# Tuning a nanobody against Cgi121

Cgi121, here from the fission yeast Schizosaccharomyces pombe, is a subunit of the EKC/KEOPS complex, which helps modify transfer RNA. The site in question is mostly helical, with a few loop residues alongside.

Target sequence: MILPLFPETQVHVFVYENVSNCAAIHEQLISQNPIYDYAFLDAATILYKKQVYSAIIRALEDRRDEQMKTKTIHSEVILSLSPKTEISSAFRQFSMTKKSKNIVVVKIDSKLTEEEEFERLDKLVEGNRVEFSDEELQKLIDFKVLKKNYKLDPSTLENPLASILSSIALRGYS

The binder is a 123-residue nanobody with three binding loops, CDR1, CDR2 and CDR3.

Starting sequence: DVQLVESGGGLVQAGGSLRLSCAASGFTFSSYAMYWGRQAPGKGREWVSGISWRGGSTHYASSVKGRFTISRDNAKNTLYLQMNNLKPEDTALYYCAAGLFPYSTDEADYDYWGQGTQVTVSS

Predicted structure:
């Protein structure tokens, strides 16, 4: 997928359920293995496609404007999901952990088609690919986690999209 | 009480310029991406331009790229469209819109709309 604002930047997003090797992936991310150069998100924290795309767009704007706070564009996406500026808190709240069961995987600056990127990623992830859609994301979300991460109250839990997108947009400016 | 109020429209000769303004109130302007759209007589709505939450990124329809410039001033809660080298086919009702999702050309992603300001370009 190419975002209209960033016509030279190809982005792919994949969703996996029932992942059995998150601990192994986590060790490779710590080791900075370049084969694992993706953003690995815990699907329990992601409810909307627009949530992910808004974080991607913010990370890409911050890179262009030389305002990135983290070392890589993929780590910047993880930070950009957070309503807060504190890096370690964002990673704790949104990154895949050793205990994660379902994941959302983001590739930015891909030189491959979606299917070519999937073929590479599928060698790394032991799980079942599902569609990147609001319908599938809704099956994998943990609403308790979502509420905590974005400080949602009962009045916003019926339609949390506006609160989530506002949090991503306003981080560091409120 | 969200309001988007456009101004700056009018009658102009082909090749001329106009600057449209959109004054916003009743919502947190800086958390919204902003858009200009237009509707020519007897035609459907057309997306014209979009700008990110803080103005760092802009995007244009191919029909206006290079002639129109979108901008915003978040301190004044105001969106602008500088229109240069106007053509008769630019004649339309121009309206601003706001959406929380940046850079959608799909009206379904917009949350608020203005009433519009008329631009008429004579040949």

The target's site includes P4 and L5 near the N terminus, a largely helical stretch from K50 to Q67, and a C-terminal stretch from L161 to Y173. Numbering runs sequentially along each chain and follows no antibody scheme.

Every structure and binding effect described here is computed, not measured. Each trial edits the running best, initially the starting design, and is compared with it.

## CDR2 and CDR3 around the target's N terminus

Is binding impaired by H59L? Prediction: not at all, it is enhanced. The starting design has no reliable placement on the target, but with this CDR2 edit the binder settles, resting L59 against target P4 and L5. Leucine plausibly suits these nonpolar residues better than the more polar histidine does. H59L becomes the running best.

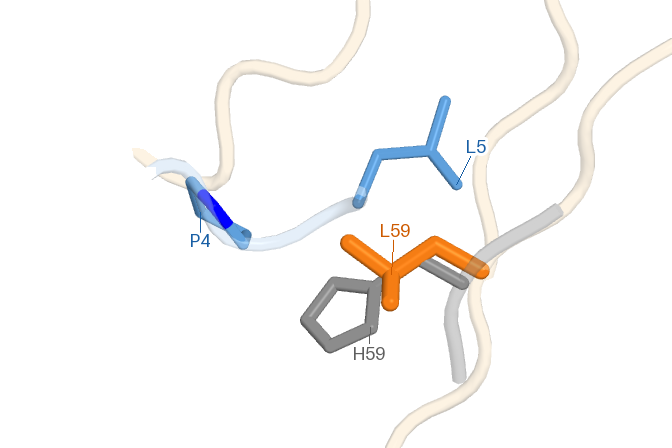
H59L beside target P4 and L5, with the old side chain in gray, the new one in orange and target residues in blue. In every panel, a dashed line is a polar contact in that particular model; the discussion ignores those that don't recur across predictions.

Does L59A + F101Y strengthen the binder's hold on the target? Prediction: no, binding stays roughly where it was. The short A59 only grazes target P4 and L5. In CDR3, Y101 keeps the phenylalanine's contacts with target K50 and Y53 but loses I57. A new hydrogen bond from binder S52 to target E61 may offset these losses. Neither edit is kept.

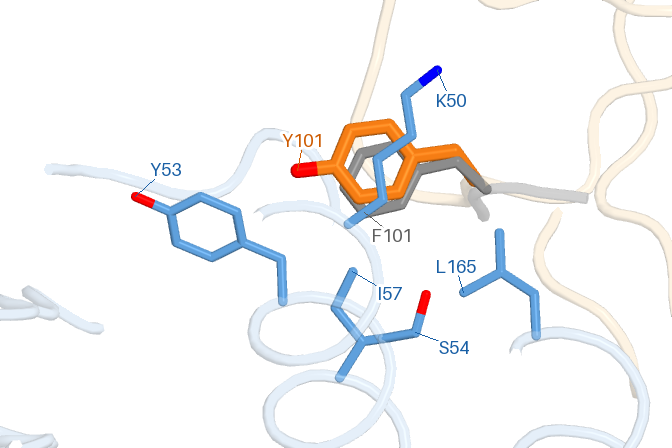
F101Y with target K50, Y53, S54, I57 and L165.

Does L59A + T105P weaken or strengthen binding? Prediction: neither, it holds steady. A59 lets go of target P4 and L5, and CDR3 position 105 has no lasting contact in either form.

Elsewhere, binder T28, S52 and Y103 pick up target L170, E61 and P4, respectively. Binder F101 and Y103 lose target I57, and Y103 also loses its hydrogen bond to E61. The exchanges may cancel out, and the running best stands.

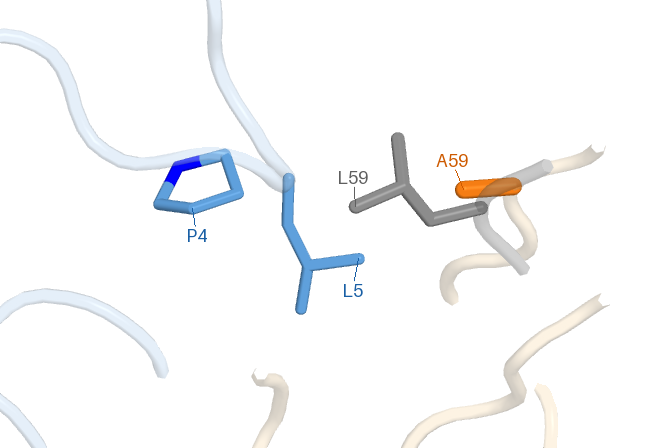
L59A beside target P4 and L5.

Is L59A + S104P an improvement in binding? Prediction: no, a regression. The binder can no longer be placed reliably, and the pair is dropped. Since L59A is tolerated in other pairings, suspicion falls on S104P in CDR3. S104 has no stable target contact, but proline restricts the backbone and may distort the loop.

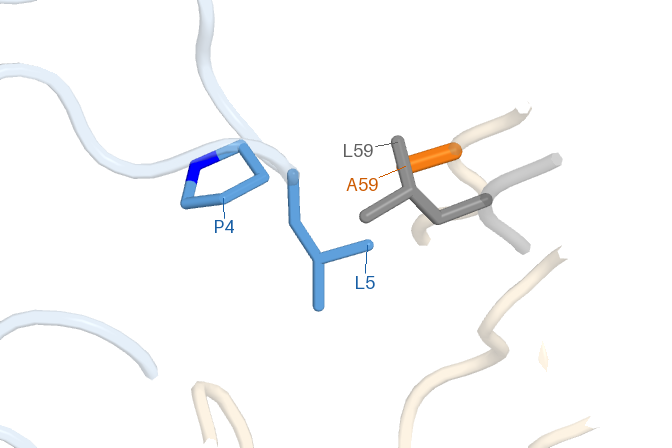
The L59A edit, with target P4 and L5.

## CDR1, the target's C-terminal helix and accompanying CDR2 edits

How does S30D + L59A stack up against the running best on binding? Prediction: ahead of it. CDR1 position 30 only brushes target L170 before and after, while A59 keeps just a trace of contact with target L5.

Binder S52 gains a hydrogen bond to target E61, and binder P102 and Y103 settle against target S54 and P4. Binder F101 and Y103 leave target I57, and Y103 stops bonding to E61. Much of this also happens with L59A + T105P, so the contacts do not clearly explain the gain. Both edits carry forward.

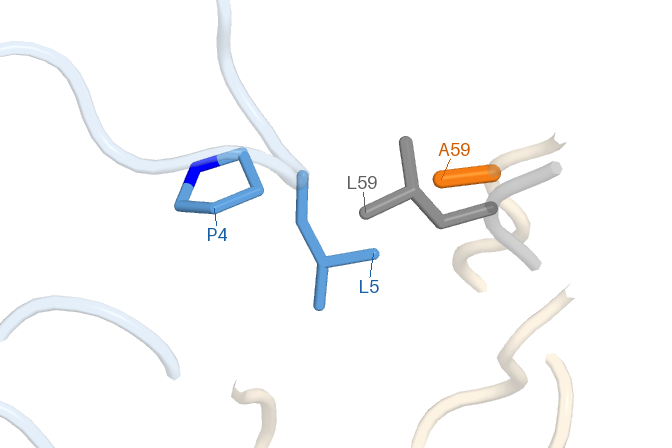
Target P4 and L5 around the binder's L59A edit.

Can D30S + A33S out-bind the running best? Prediction: no, it falls short. Restored S30 skims target A169 as well as L170, and position 33, also in CDR1, makes no persistent contact as alanine or serine. These small differences leave the loss unexplained, and neither edit is adopted.

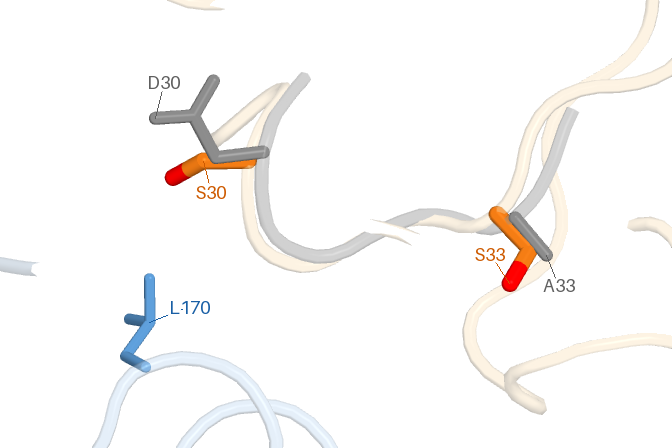
D30S + A33S with target L170.

Is binding impaired by T28R + D30S? Prediction: yes, it is impaired. In CDR1, the long R28 lies against target L170, which threonine only grazes, while position 30 stays at the fringe of that leucine. Closer contact evidently does not guarantee a better design. This trial and the previous one share D30S, but neither isolates it. The running best stays.

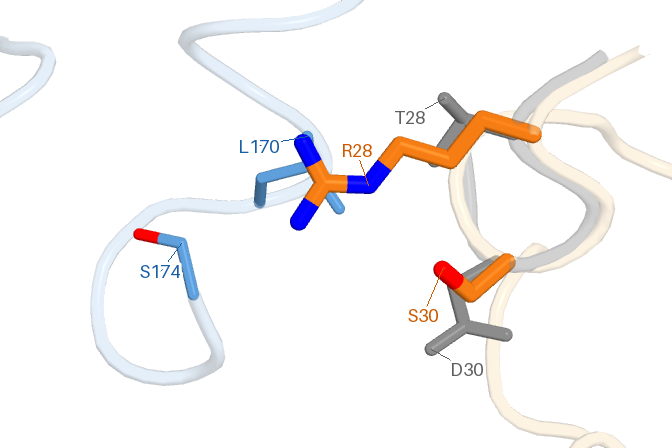
T28R + D30S with target L170 and S174.

Does S31A + G56S strengthen the binder's hold? Prediction: yes, it strengthens binding. In CDR1, S31 sits against target S166 and L170, and A31 retains the nonpolar L170 contact. In CDR2, S56 preserves glycine's backbone hydrogen bond to target R64 and adds hydrogen bonds to target E61 and D65. A hydroxyl suits these acids and offers a plausible explanation, though either edit may contribute. Both join the running best.

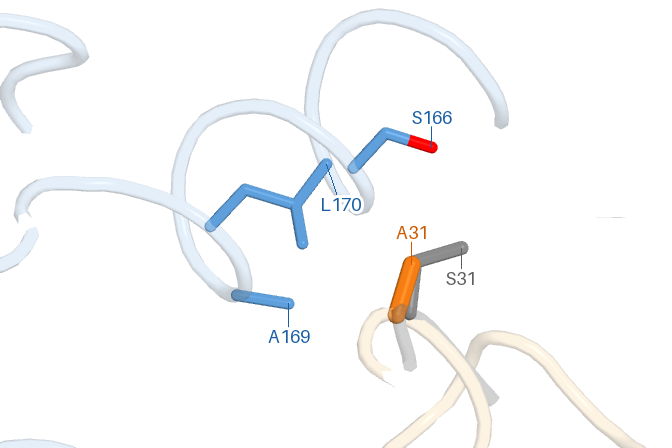
S31A beside target S166, A169 and L170.

## CDR2 and the target's charged helix

Does R54Y + S56H weaken or strengthen binding? Prediction: it weakens binding sharply. Beforehand, binder R54 leans on target Y173 and hydrogen-bonds to the backbone of target A169, despite the like charge of target R58 nearby. Binder S56 bonds to target E61, R64 and D65. Afterward, no dependable bound arrangement emerges. Rigid rings may fit this polar network poorly, but the effects of these CDR2 edits cannot be separated. Both are discarded.

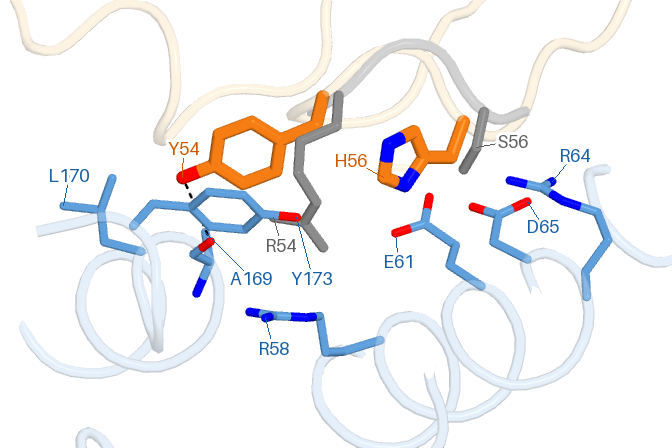
R54Y + S56H with target R58, E61, R64, D65, A169, L170 and Y173.

Does S52T + S56R + Y103F represent an improvement in binding? Prediction: yes, an improvement. Where S56 offers only hydrogen bonds, R56 forms salt bridges with target D62 and D65. It also lies along target E61 and hydrogen-bonds to that residue's backbone and to target Q67. Its own backbone still bonds to target R64, although their positive charges are now close.

T52 keeps serine's hydrogen bond to target E61 and, with an extra methyl group, also nestles against it. F103 covers target P4 and L5 as tyrosine does. Arginine's reach and charge look like the main benefit, but that is an inference. All three edits carry forward.

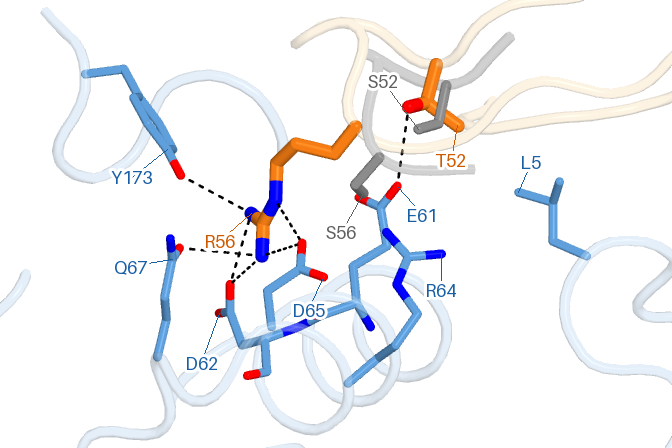
S52T + S56R with target L5, E61, D62, R64, D65, Q67 and Y173.

How does T52K compare with the running best on binding? Prediction: far behind it. Lysine might seem a natural partner for target E61, yet the binder loses any trustworthy placement. Serine and threonine both hydrogen-bond to E61 from here, which suggests a tight space with room only for a short side chain. T52 stays.

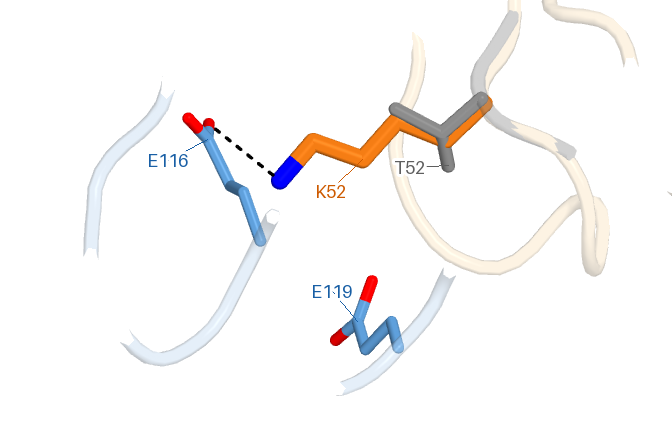
T52K with target E116 and E119, the old binder laid onto the new pose.

Can S57T + A108S out-bind the running best? Prediction: no, it ties. In CDR2, S57 already contacts target L5 and hydrogen-bonds to target E61 and R64. T57 does the same, adding packing and a backbone hydrogen bond to E61. CDR3 position 108 has no steady partner either way. Binder W53 also meets target S54, and binder R56 gains a salt bridge to E61, but these additions bring no clear benefit. The pair is set aside.

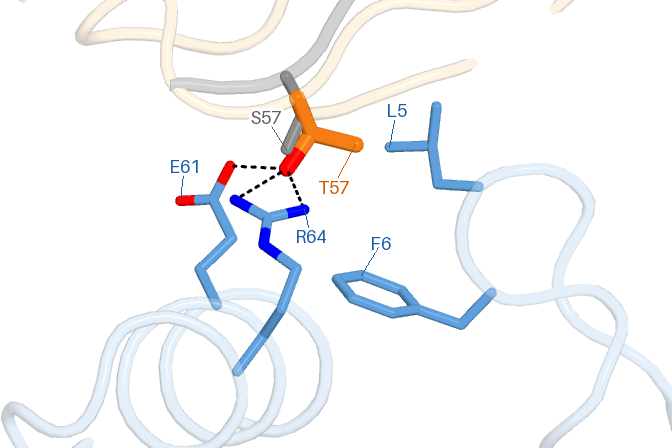
S57T with target L5, F6, E61 and R64.

## The CDR1 rim and its CDR2 neighbors

Is binding impaired by D30K? Prediction: no, it is preserved. Aspartate hardly reaches target L170, whereas lysine stretches over both L170 and Y173. Binder R54 gains contact with target R58 and a salt bridge to D62. Meanwhile, binder A31 loses a contact with target S166, and binder R56 loses its packing and hydrogen bond with target E61.

A tolerated charge reversal argues that position 30 need not be acidic in this design. With nothing gained, D30 remains.

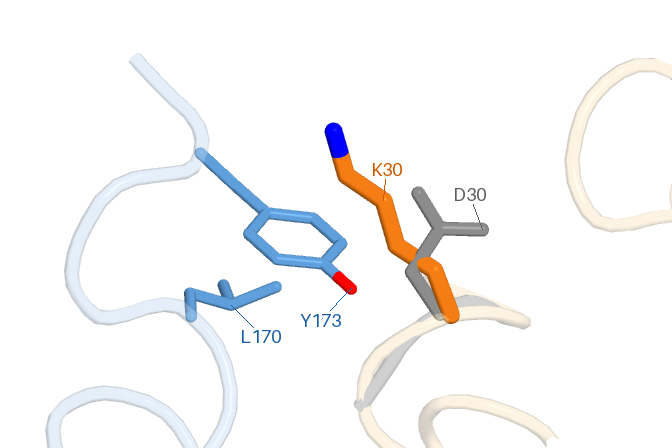
D30K beside target L170 and Y173.

Does D30S + S57T tighten the binder's grip? Prediction: no, binding stays about the same. Position 30 remains at the edge of target L170, and T57 again adds a backbone hydrogen bond to target E61. Binder L100 gains target S166, while binder T52 loses its snug fit against E61. The tie cautions against blaming D30S alone for the earlier setbacks. Neither edit is retained.

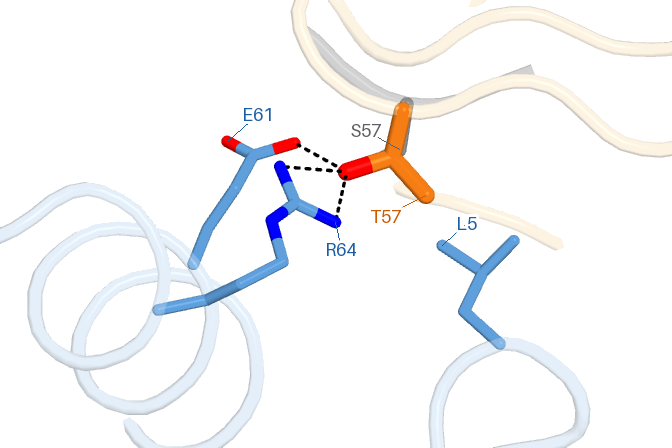
S57T beside target L5, E61 and R64.

## Across CDR3 and CDR2

Does D111E weaken or strengthen binding? Prediction: it strengthens binding slightly. This CDR3 edit keeps the negative charge and lengthens the side chain by one carbon. Neither residue holds a lasting contact with the target, so the interface offers no direct explanation. E111 enters the running best.

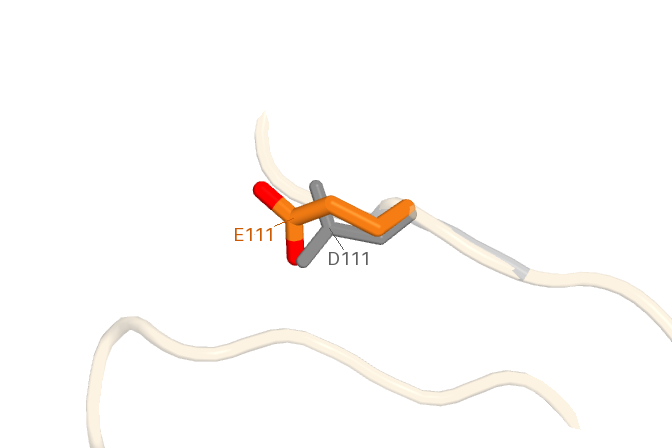
D111E, with no target residue close enough to be drawn.

Is R56G + T58L an improvement in binding? Prediction: no, a step backward. G56 keeps only the backbone hydrogen bond to target R64, giving up the salt bridges to target D62 and D65 and the contacts with E61 and Q67. Binder T52 also stops pressing against E61. CDR2 position 58 merely skims target L5 in both forms, so losing arginine is the likelier cause, though it is not tested alone. Both edits are rejected.

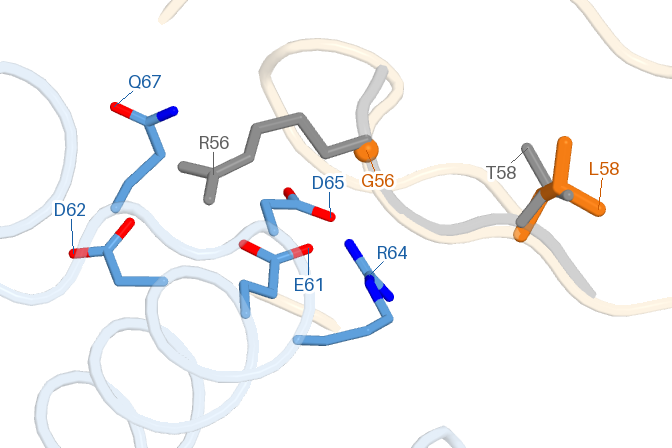
R56G + T58L with target E61, D62, R64, D65 and Q67.

How does L100I stack up against the running best on binding? Prediction: roughly level. In CDR3, leucine and isoleucine both rest against target A162 and L165. This nonpolar patch appears to accept either branching pattern, and L100 stays.

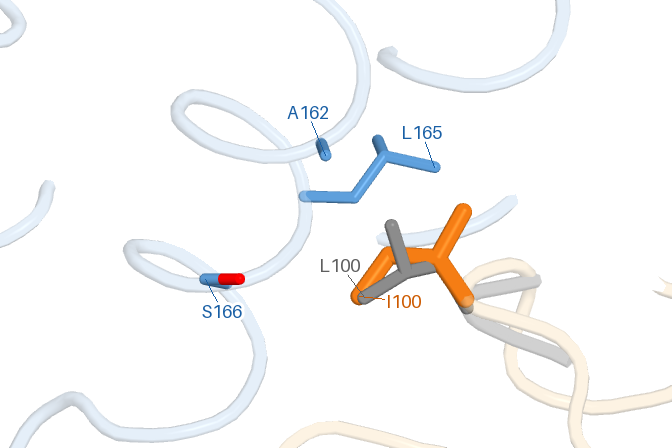
L100I with target A162, L165 and S166.

Can A59L out-bind the running best? Prediction: yes, by a small margin. Alanine grazes target L5, and leucine extends that light contact to P4. A little more nonpolar coverage may explain the edge, although the contact is looser than in the first trial. The edit is kept.

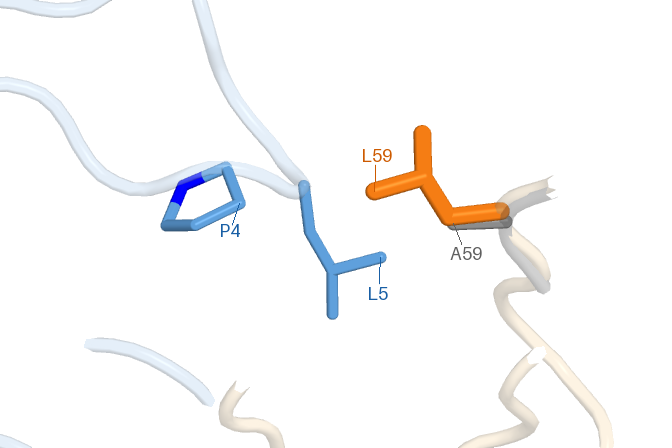
A59L beside target P4 and L5.

## The assembled interface

The best design overall carries S30D + S31A + S52T + G56R + H59L + Y103F + D111E. It is predicted to bind far better than the starting design, and its interface is modelled with confidence.

Final sequence: DVQLVESGGGLVQAGGSLRLSCAASGFTFDAYAMYWGRQAPGKGREWVSGITWRGRSTLYASSVKGRFTISRDNAKNTLYLQMNNLKPEDTALYYCAAGLFPFSTDEADYEYWGQGTQVTVSS

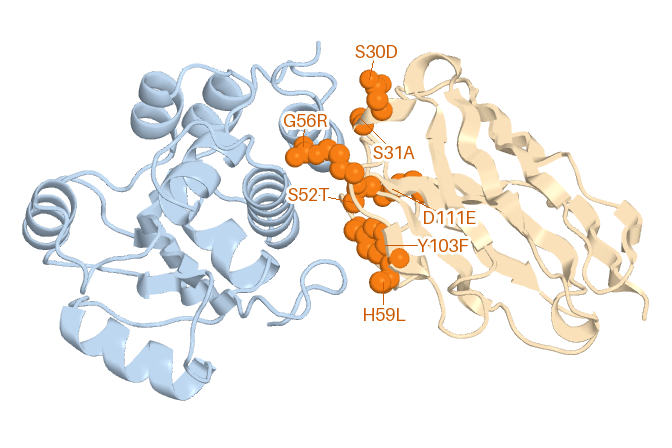
The whole final complex, with the target in pale blue, the binder in pale orange and side chains that differ from the start as orange spheres.

## What Cgi121 wants from a binder

The predictions favor a polar CDR2 facing the target's charged helix. Short hydroxyl side chains at binder positions 52 and 57 hydrogen-bond to target E61, with 57 also reaching R64. At binder position 56, the favored designs carry arginine, which is long enough to pair with target D62 and D65.

Around that center, they favor nonpolar contact. Binder F103 and, more lightly, L59 meet target L5. Binder F101 and P102 cover target I57 and its neighbors, leucine or isoleucine at binder position 100 meets target A162 and L165, and binder T28 and A31 sit against target L170.

The final model also sets binder W53 against target R58 and A169, binder R54 against target Y173, and binder D109 in a salt bridge with target K50, though none of these is tested alone. Binder position 30 looks permissive in the later designs, and glutamate at 111 has a small, unexplained advantage.

The clearest single edit to avoid is lysine at binder position 52. Combined edits also suggest caution with rings at 54 and 56 together, with stripping 56 back to glycine, and with proline at 104. Added contacts or an opposite charge are not enough by themselves: the predictions appear to favor side chains whose size also fits the space.